The target is 2-phospho-L-lactate guanylyltransferase from Natronomonas pharaonis.

Target sequence: MDVLVPFAAREPKTRLAGTLDADERAAFARAMLLDVCDAVEAAGGEPTVLATEPLAIEQPVVVDKRPLTPAIDAHLSPPAAVVMADVALVTPAALRRLFATTGDVVIAPGLGGGTNALVVRADGFTVDYHGTSVRDHRRAAEGAGIDARSVDSFRLAVDIDEPTDLAEVLLHGDGRSADWLKNAGFRLAETDGRTTVERRG

Starting minibinder: MKYKAISVKPEQENGEKFLKITFENKETGEIKAAKAFEDNEIIAIGSPFTREQRDFLELILDENISILRKFKLK

Predicted starting complex, target first:
């Protein structure tokens, strides 16, 4: 499966700015990107990173400075998948289940209503990553007479975007991004019966 | 706890084993179902989960993981 992994290399994860400085946000975002790429490869896919700037990694990189939707549209060649670079809980098994799901379009929704992963097998499907893109992708498939299915996978539904999401990586992650958080001094904590993170040092 | 497990059963599909968990929201009476896998993946049956529902299902998987590990694929 050819897989596009979009990545905003310039000033990533600005919602983490109260917790991570700019260099830390860049390093953490890169760790998550590499976790996604590793999972894609282990699932038998071939990742290509669609980056807003040049990036020094082992995987193929295509540089495109356009907004997300037109950049993906220009490079997506069905059959192919799109997996977001901040889906840090991804596993090879979760991707294998996604890739094995039949249908012209397969959507892995994010908890916030975004599209965290997408498999497109049919020509004539148009991507749309604006707003609550799950709804837009379902409408686009319906309008084209295309069979669209959803895989409501928790591994694929969690994107790491805010400080409260960091606990998910420590709880469920087992890759570079989890290691990065531990080495940066993050640990699981409990406040009022809720699992949170704290940072030492 | 807002949620209650009604049923936890090992099942298989497409050569993979999982726990099929049926659970109830005790405040609303809503009943939902999920497949929970050994890699801590949880896939909703029907409608998407909230993060709170995922946390609950993870606890149920952890409590019943031995049942899943002992289940033999057919």
């Amino acid at each position: 499966m050819d897989v596009l992994v979009p990545f905003a290399a310039r000033e990533p994860k600005t919602r983490l700015a109260g917790t991570l400085d700019a260099d830390e946000r860049a390093a953490f975002a890169r760790a998550m990107l590499l976790d996604v790429c590793d999972a894609v490869e282990a699932a038998g896919g071939e990742p290509t990173v669609l980056a807003t700037e040049p990036l020094a990694i082992e995987q193929p990189v295509v540089v495109d400075k356009r907004p997300l939707t037109p950049a993906i549209d220009a490079h997506l060649s069905p059959p192919a998948a799109v997996v977001m670079a901040d889906v840090a809980l991804v596993t090879p098994a979760a991707l294998r289940r996604l890739f094995a799901t039949t249908g012209d379009v397969v959507i892995a929704p994010g908890l916030g209503g975004g599209t965290n992963a997408l498999v497109v097998r049919a020509d004539g499907f148009t991507v749309d990553y604006h707003g609550t893109s799950v709804r837009d992708h379902r409408r686009a498939a319906e309008g084209a007479g295309i069979d669209a299915r959803s895989v409501d996978s928790f591994r694929l539904a969690v994107d790491i975007d805010e400080p409260t999401d960091l606990a998910e990586v420590l709880l469920h992650g087992d890759g570079r991004s989890a290691d990065w958080l531990k080495n940066a001094g993050f640990r699981l904590a409990e406040t009022d019966g809720r699992t949170t993170v704290e940072r030492r040092g | 706890m807002k949620y209650k497990a009604i049923s936890v059963k090992p099942e298989q599909e497409n050569g993979e084993k999982f726990l099929k968990i049926t659970f109830e929201n005790k405040e609303t009476g809503e009943i939902k179902a999920a497949k929970a896998f050994e890699d801590n993946e949880i896939i909703a049956i029907g409608s998407p989960f909230t993060r709170e529902q995922r946390d609950f299902l993870e606890l149920i998987l952890d409590e019943n993981i031995s049942i899943l590990r002992k289940f033999k694929l057919k």

All structures and outcomes here are computed predictions, untested by experiment.

The first candidate makes the change A44Y in the starting binder. With it in place, predicted binding stays about level. Position 44, on the binder's fourth strand, forms a backbone-to-backbone hydrogen bond with target D152. That bond needs no particular side chain and survives with tyrosine, which may explain the tolerance. The starting design remains the current lead.

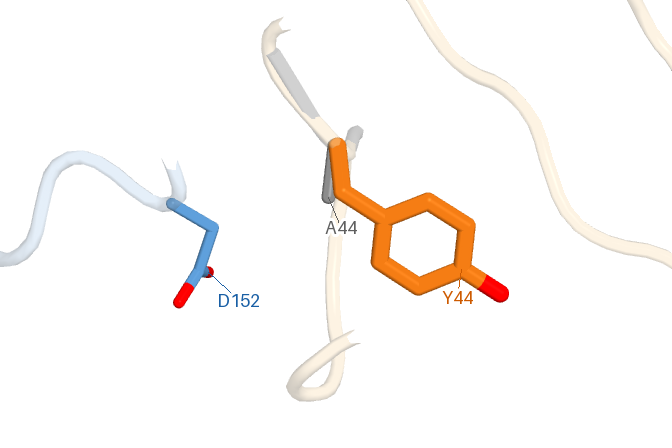
A44Y beside target D152, with the old side chain in gray, the new one in orange and the target in blue. Dashes in these pictures mark polar contacts in a single prediction; the discussion ignores those that don't recur across predictions.

Combining N40V, A44N and R51K likely leaves complex formation unaffected. On the fourth strand, V40 only grazes the target, as N40 does, and N44 keeps the backbone bond while resting against target D152. In the binder's helix, R51 forms salt bridges with target D165 and E168; lysine, also positive, retains the one to E168. None of these changes is kept.

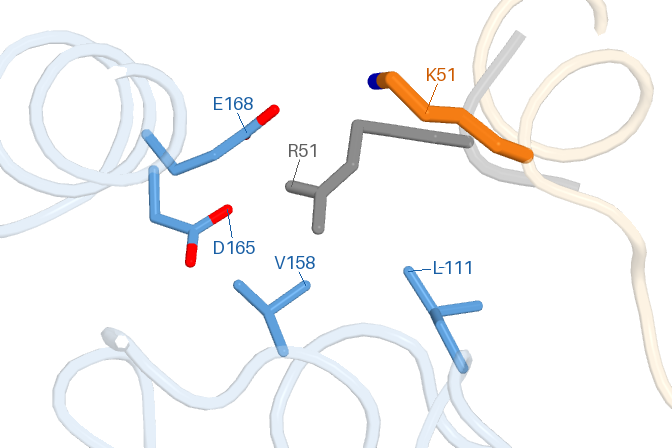
R51K with target L111, V158, D165 and E168.

When E41F is introduced into the current lead, modelled binding is greatly weakened. On the fourth strand, E41 hydrogen bonds to target S153 and to the backbone of F154 and R155. Phenylalanine cannot accept these bonds, a plausible cause of the loss, although the candidate has no reliable predicted pose to inspect. E41 stays.

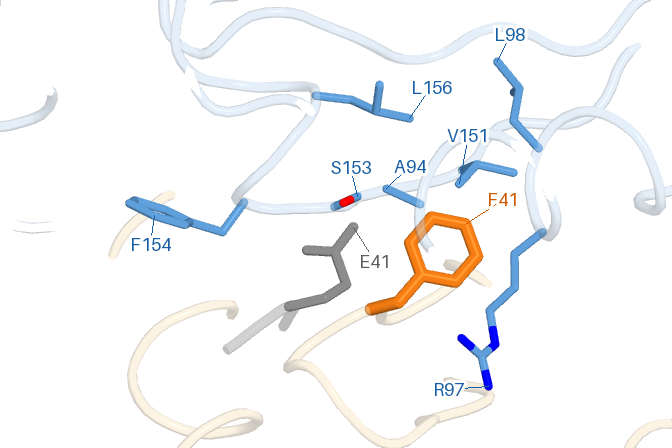
E41F among target residues including R97, S153 and F154.

With F37W in place, predicted binding falls. F37, on the binder's third strand, lies against target R97, as aromatic rings often do with arginine. The larger tryptophan may fit poorly here, but its placement is too uncertain to tell, and the change is dropped.

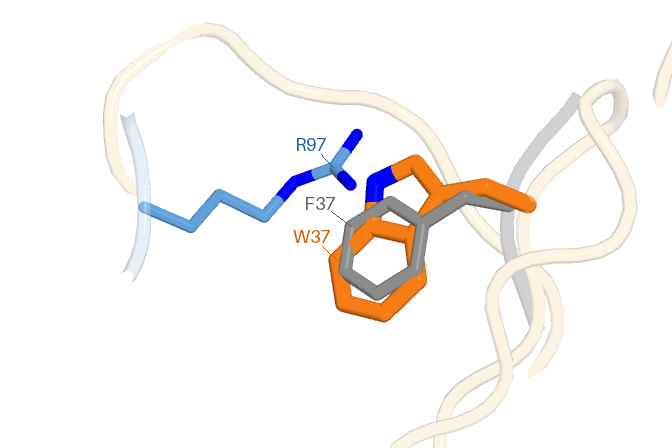
F37W next to target R97.

R54L likely favors complex formation. In the binder's helix, R54 touches target F154 but holds a positive charge near target R155. Leucine keeps the F154 contact and adds target L111. Removing the repulsion and matching a nonpolar surface appear to outweigh the loss of salt bridges from binder D39 to target R97 and from binder R51 to target D165. This candidate becomes the current lead.

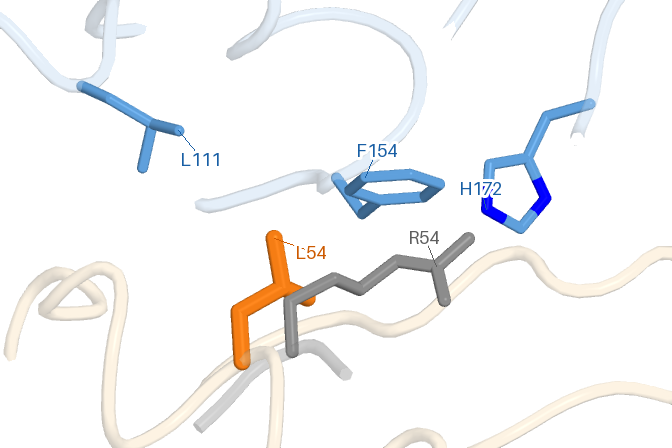
R54L with target L111, F154 and H172.

When E58F is added to the current lead, computed binding is greatly improved. One helical turn beyond L54, E58 sits near target E168, another negative charge. Phenylalanine instead settles against target F154 and H172. The gain probably comes from both relieving repulsion and bringing a ring to aromatic neighbors. E58F is carried forward with R54L.

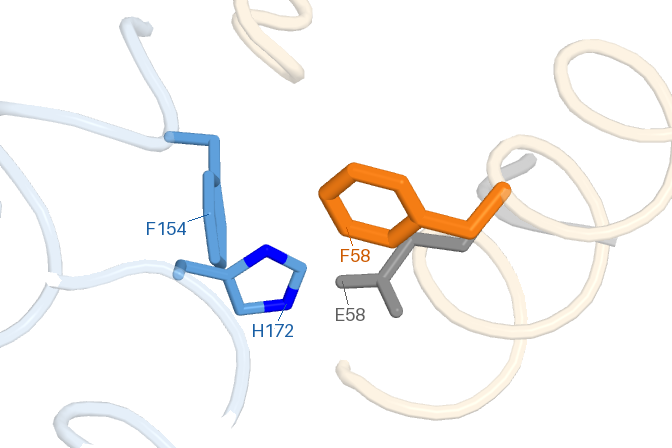
E58F with target F154 and H172.

With F37D in place, binding is predicted to fall. An acid might seem a natural partner for target R97, but the short aspartate makes no lasting contact with the target, and the ring's packing is gone. New contacts elsewhere, including a salt bridge from binder D55 to target R194, apparently do not compensate. F37 stays.

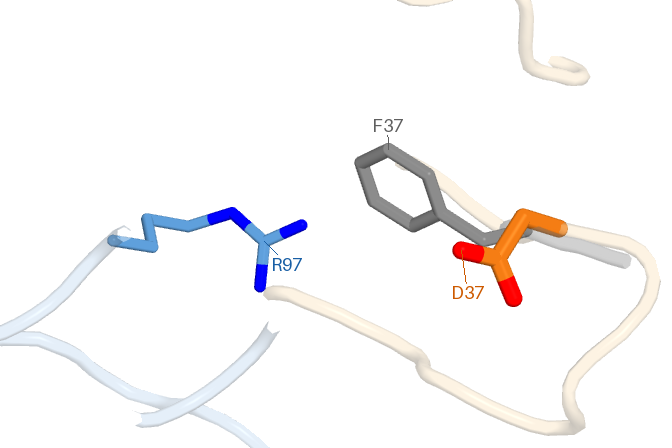
F37D next to target R97.

Together, K20R, D39E and D62K likely make little difference to complex formation. Binder positions 20, on the second strand, and 62, in the helix, have no stable hold on the target before or after. Loop residue 39 keeps its backbone hydrogen bond to target R155. The interface changes little, and the current lead stands.

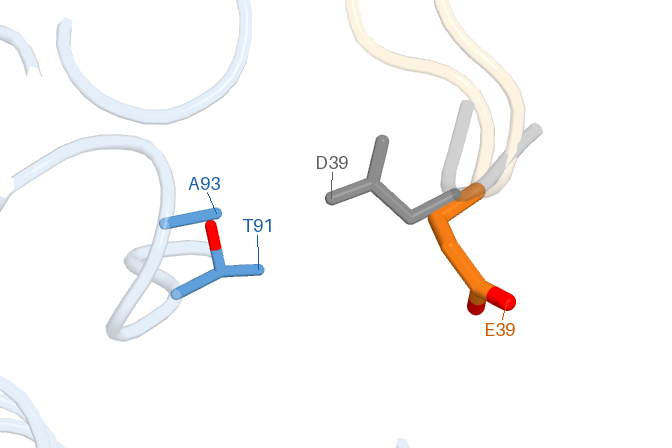
D39E near target T91 and A93.

When N40G, A44R and S66D enter the current lead, predicted binding is greatly weakened. In the lead, binder N40 rests on target H172, a contact glycine loses. R44 keeps the backbone bond to target D152 but loses the packing that alanine now has there, while helix position 66 remains out of contact. Glycine may also loosen the strand, but no single change can be blamed. All are discarded.

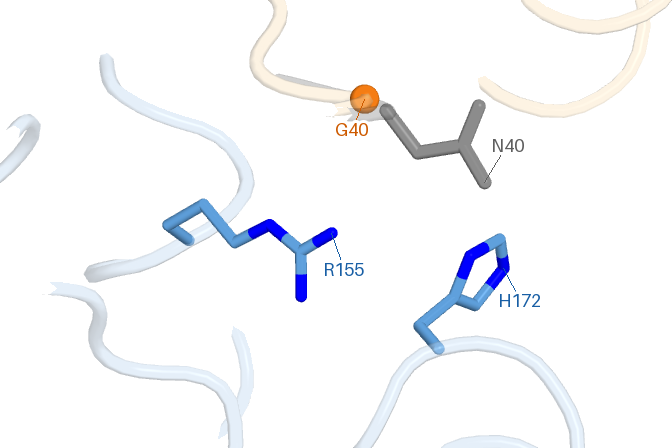
N40G with target R155 and H172.

With D39E alone in place, modelled binding slips slightly. The backbone bond to target R155 persists, but binder E41 no longer packs against target S153, nor binder P48 against target D152. The longer side chain may nudge its neighbors, though the effect is small and is not evident alongside K20R and D62K. D39 is retained.

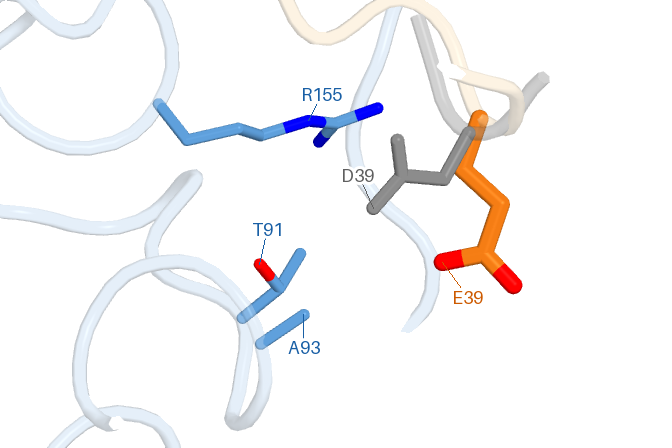
D39E with target T91, A93 and R155.

The combination of N40E, A44R and L54F is expected to strongly disfavor complex formation. Binder E40 gains a salt bridge with target R155 and a hydrogen bond to H172, and binder R44 gains a salt bridge with target D152. However, F54 lacks leucine's contact with target L111, and binder I43 and P48 lose their packing. Added salt bridges are thus no guarantee of a better prediction. A44R is a suspect, having appeared in both sharply weaker combinations, but it is not isolated. The current lead is unchanged.

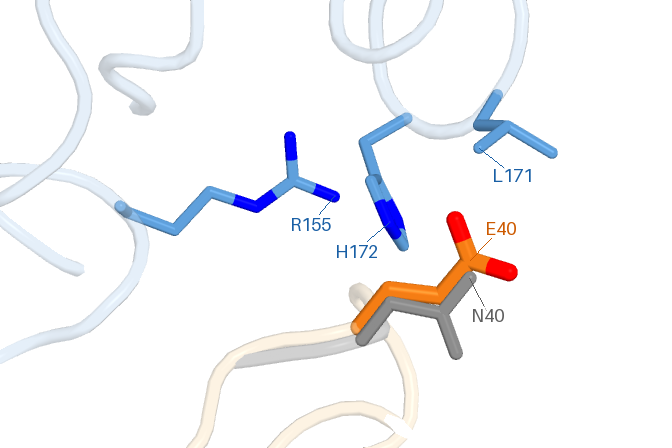
N40E with target R155, L171 and H172.

When E41D, I43E and F49L are introduced, predicted binding to the target is improved. D41 preserves the glutamate's hydrogen bonds to target S153, F154 and R155 and adds a salt bridge with target R97. E43, on the same face of the strand, also pairs with R97 while keeping isoleucine's contact with S153. Binder loop position 49 goes from a glancing contact to no steady one, and binder D39 now reaches target T91 and A93. Gathering acids around R97 is a plausible explanation, though the credit cannot be divided. This candidate becomes the current lead.

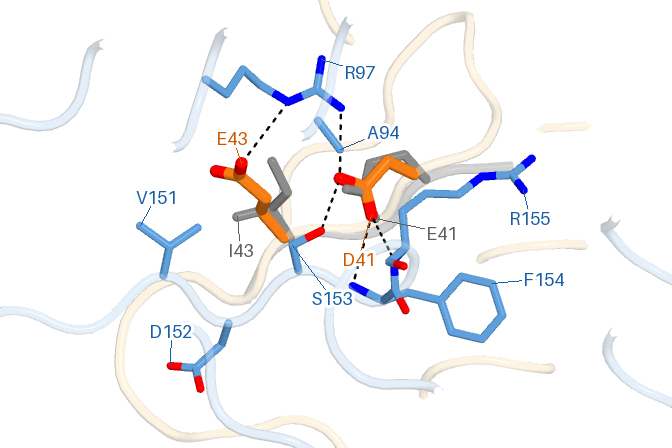
E41D and I43E with target residues including R97, S153, F154 and R155.

With A44H in place, computed binding falls. Histidine keeps the backbone bond to target D152 and adds packing against it, so the contacts do not explain the decline. Size alone is an unlikely answer, since tyrosine is tolerated here in the starting design. Alanine stays.

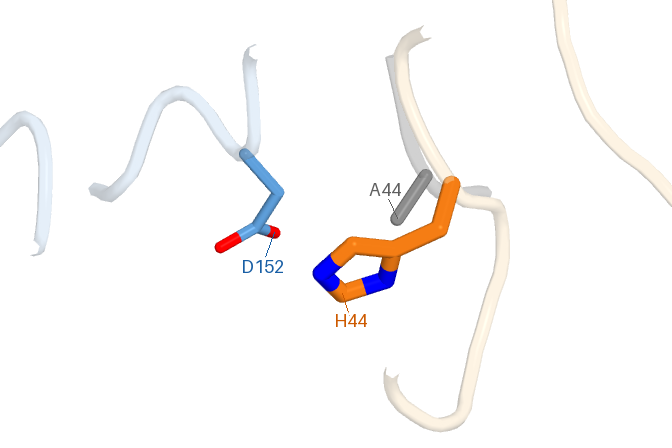
A44H beside target D152.

I67E likely leaves complex formation essentially unaffected. Neither isoleucine nor glutamate at this position in the binder's helix engages the target, so the new charge presumably has nothing there to attract or repel. The change is not kept.

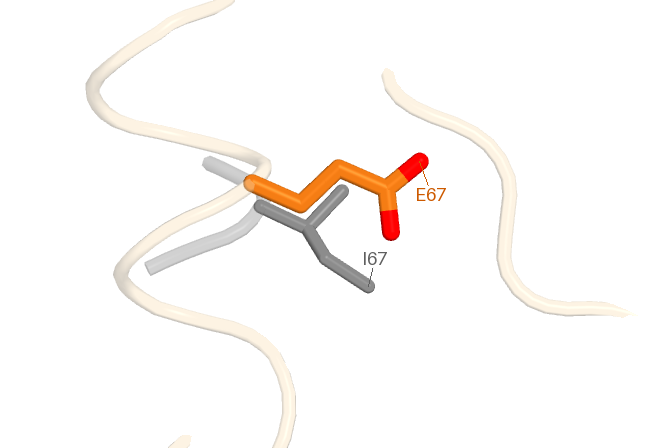
I67E, with no target residue near enough to be drawn.

The best design overall carries R54L, E58F, E41D, I43E and F49L. Its interface is modelled with confidence, and it is predicted to bind far better than the starting design.

Final sequence: MKYKAISVKPEQENGEKFLKITFENKETGEIKAAKAFEDNDIEAIGSPLTREQLDFLFLILDENISILRKFKLK

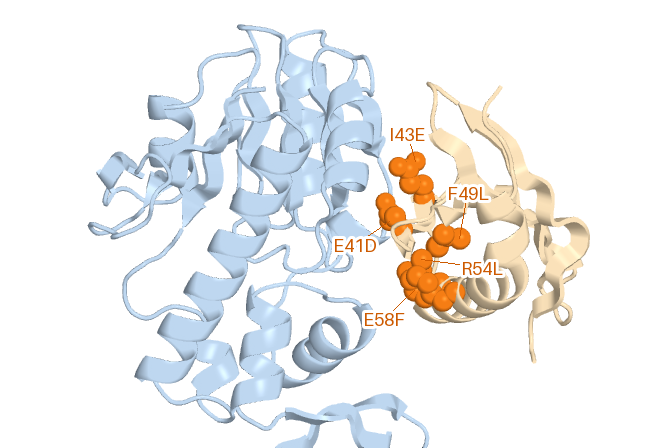
The whole final complex, with the target in pale blue, the binder in pale orange and side chains that differ from the start as orange spheres.

For this target, the predictions favor a binder that pairs a strand with the target's backbone, here through binder I42 with target F154 and binder A44 with target D152. Binder position 41 is best served by an acid that can hydrogen bond to target S153 and the backbone of F154 and R155. Around target R97, the favored arrangement combines the binder's acidic E16, D39, D41 and E43 with phenylalanine at 37.

On the binder's helix, the predictions favor nonpolar side chains facing target F154: leucine at 54 and phenylalanine at 58, which also reaches target H172 and gives the largest gain. A positive residue at binder position 51 complements target E168, whereas positions 20, 62 and 67 tolerate the changes tried.

The predictions argue against placing like charges near target R155 or E168, putting an aromatic ring at binder position 41, or exchanging binder F37 for tryptophan or aspartate. At binder position 44, alanine is the cautious choice: no candidate with a replacement does better, histidine does worse, and arginine appears only in combinations predicted to bind far more weakly.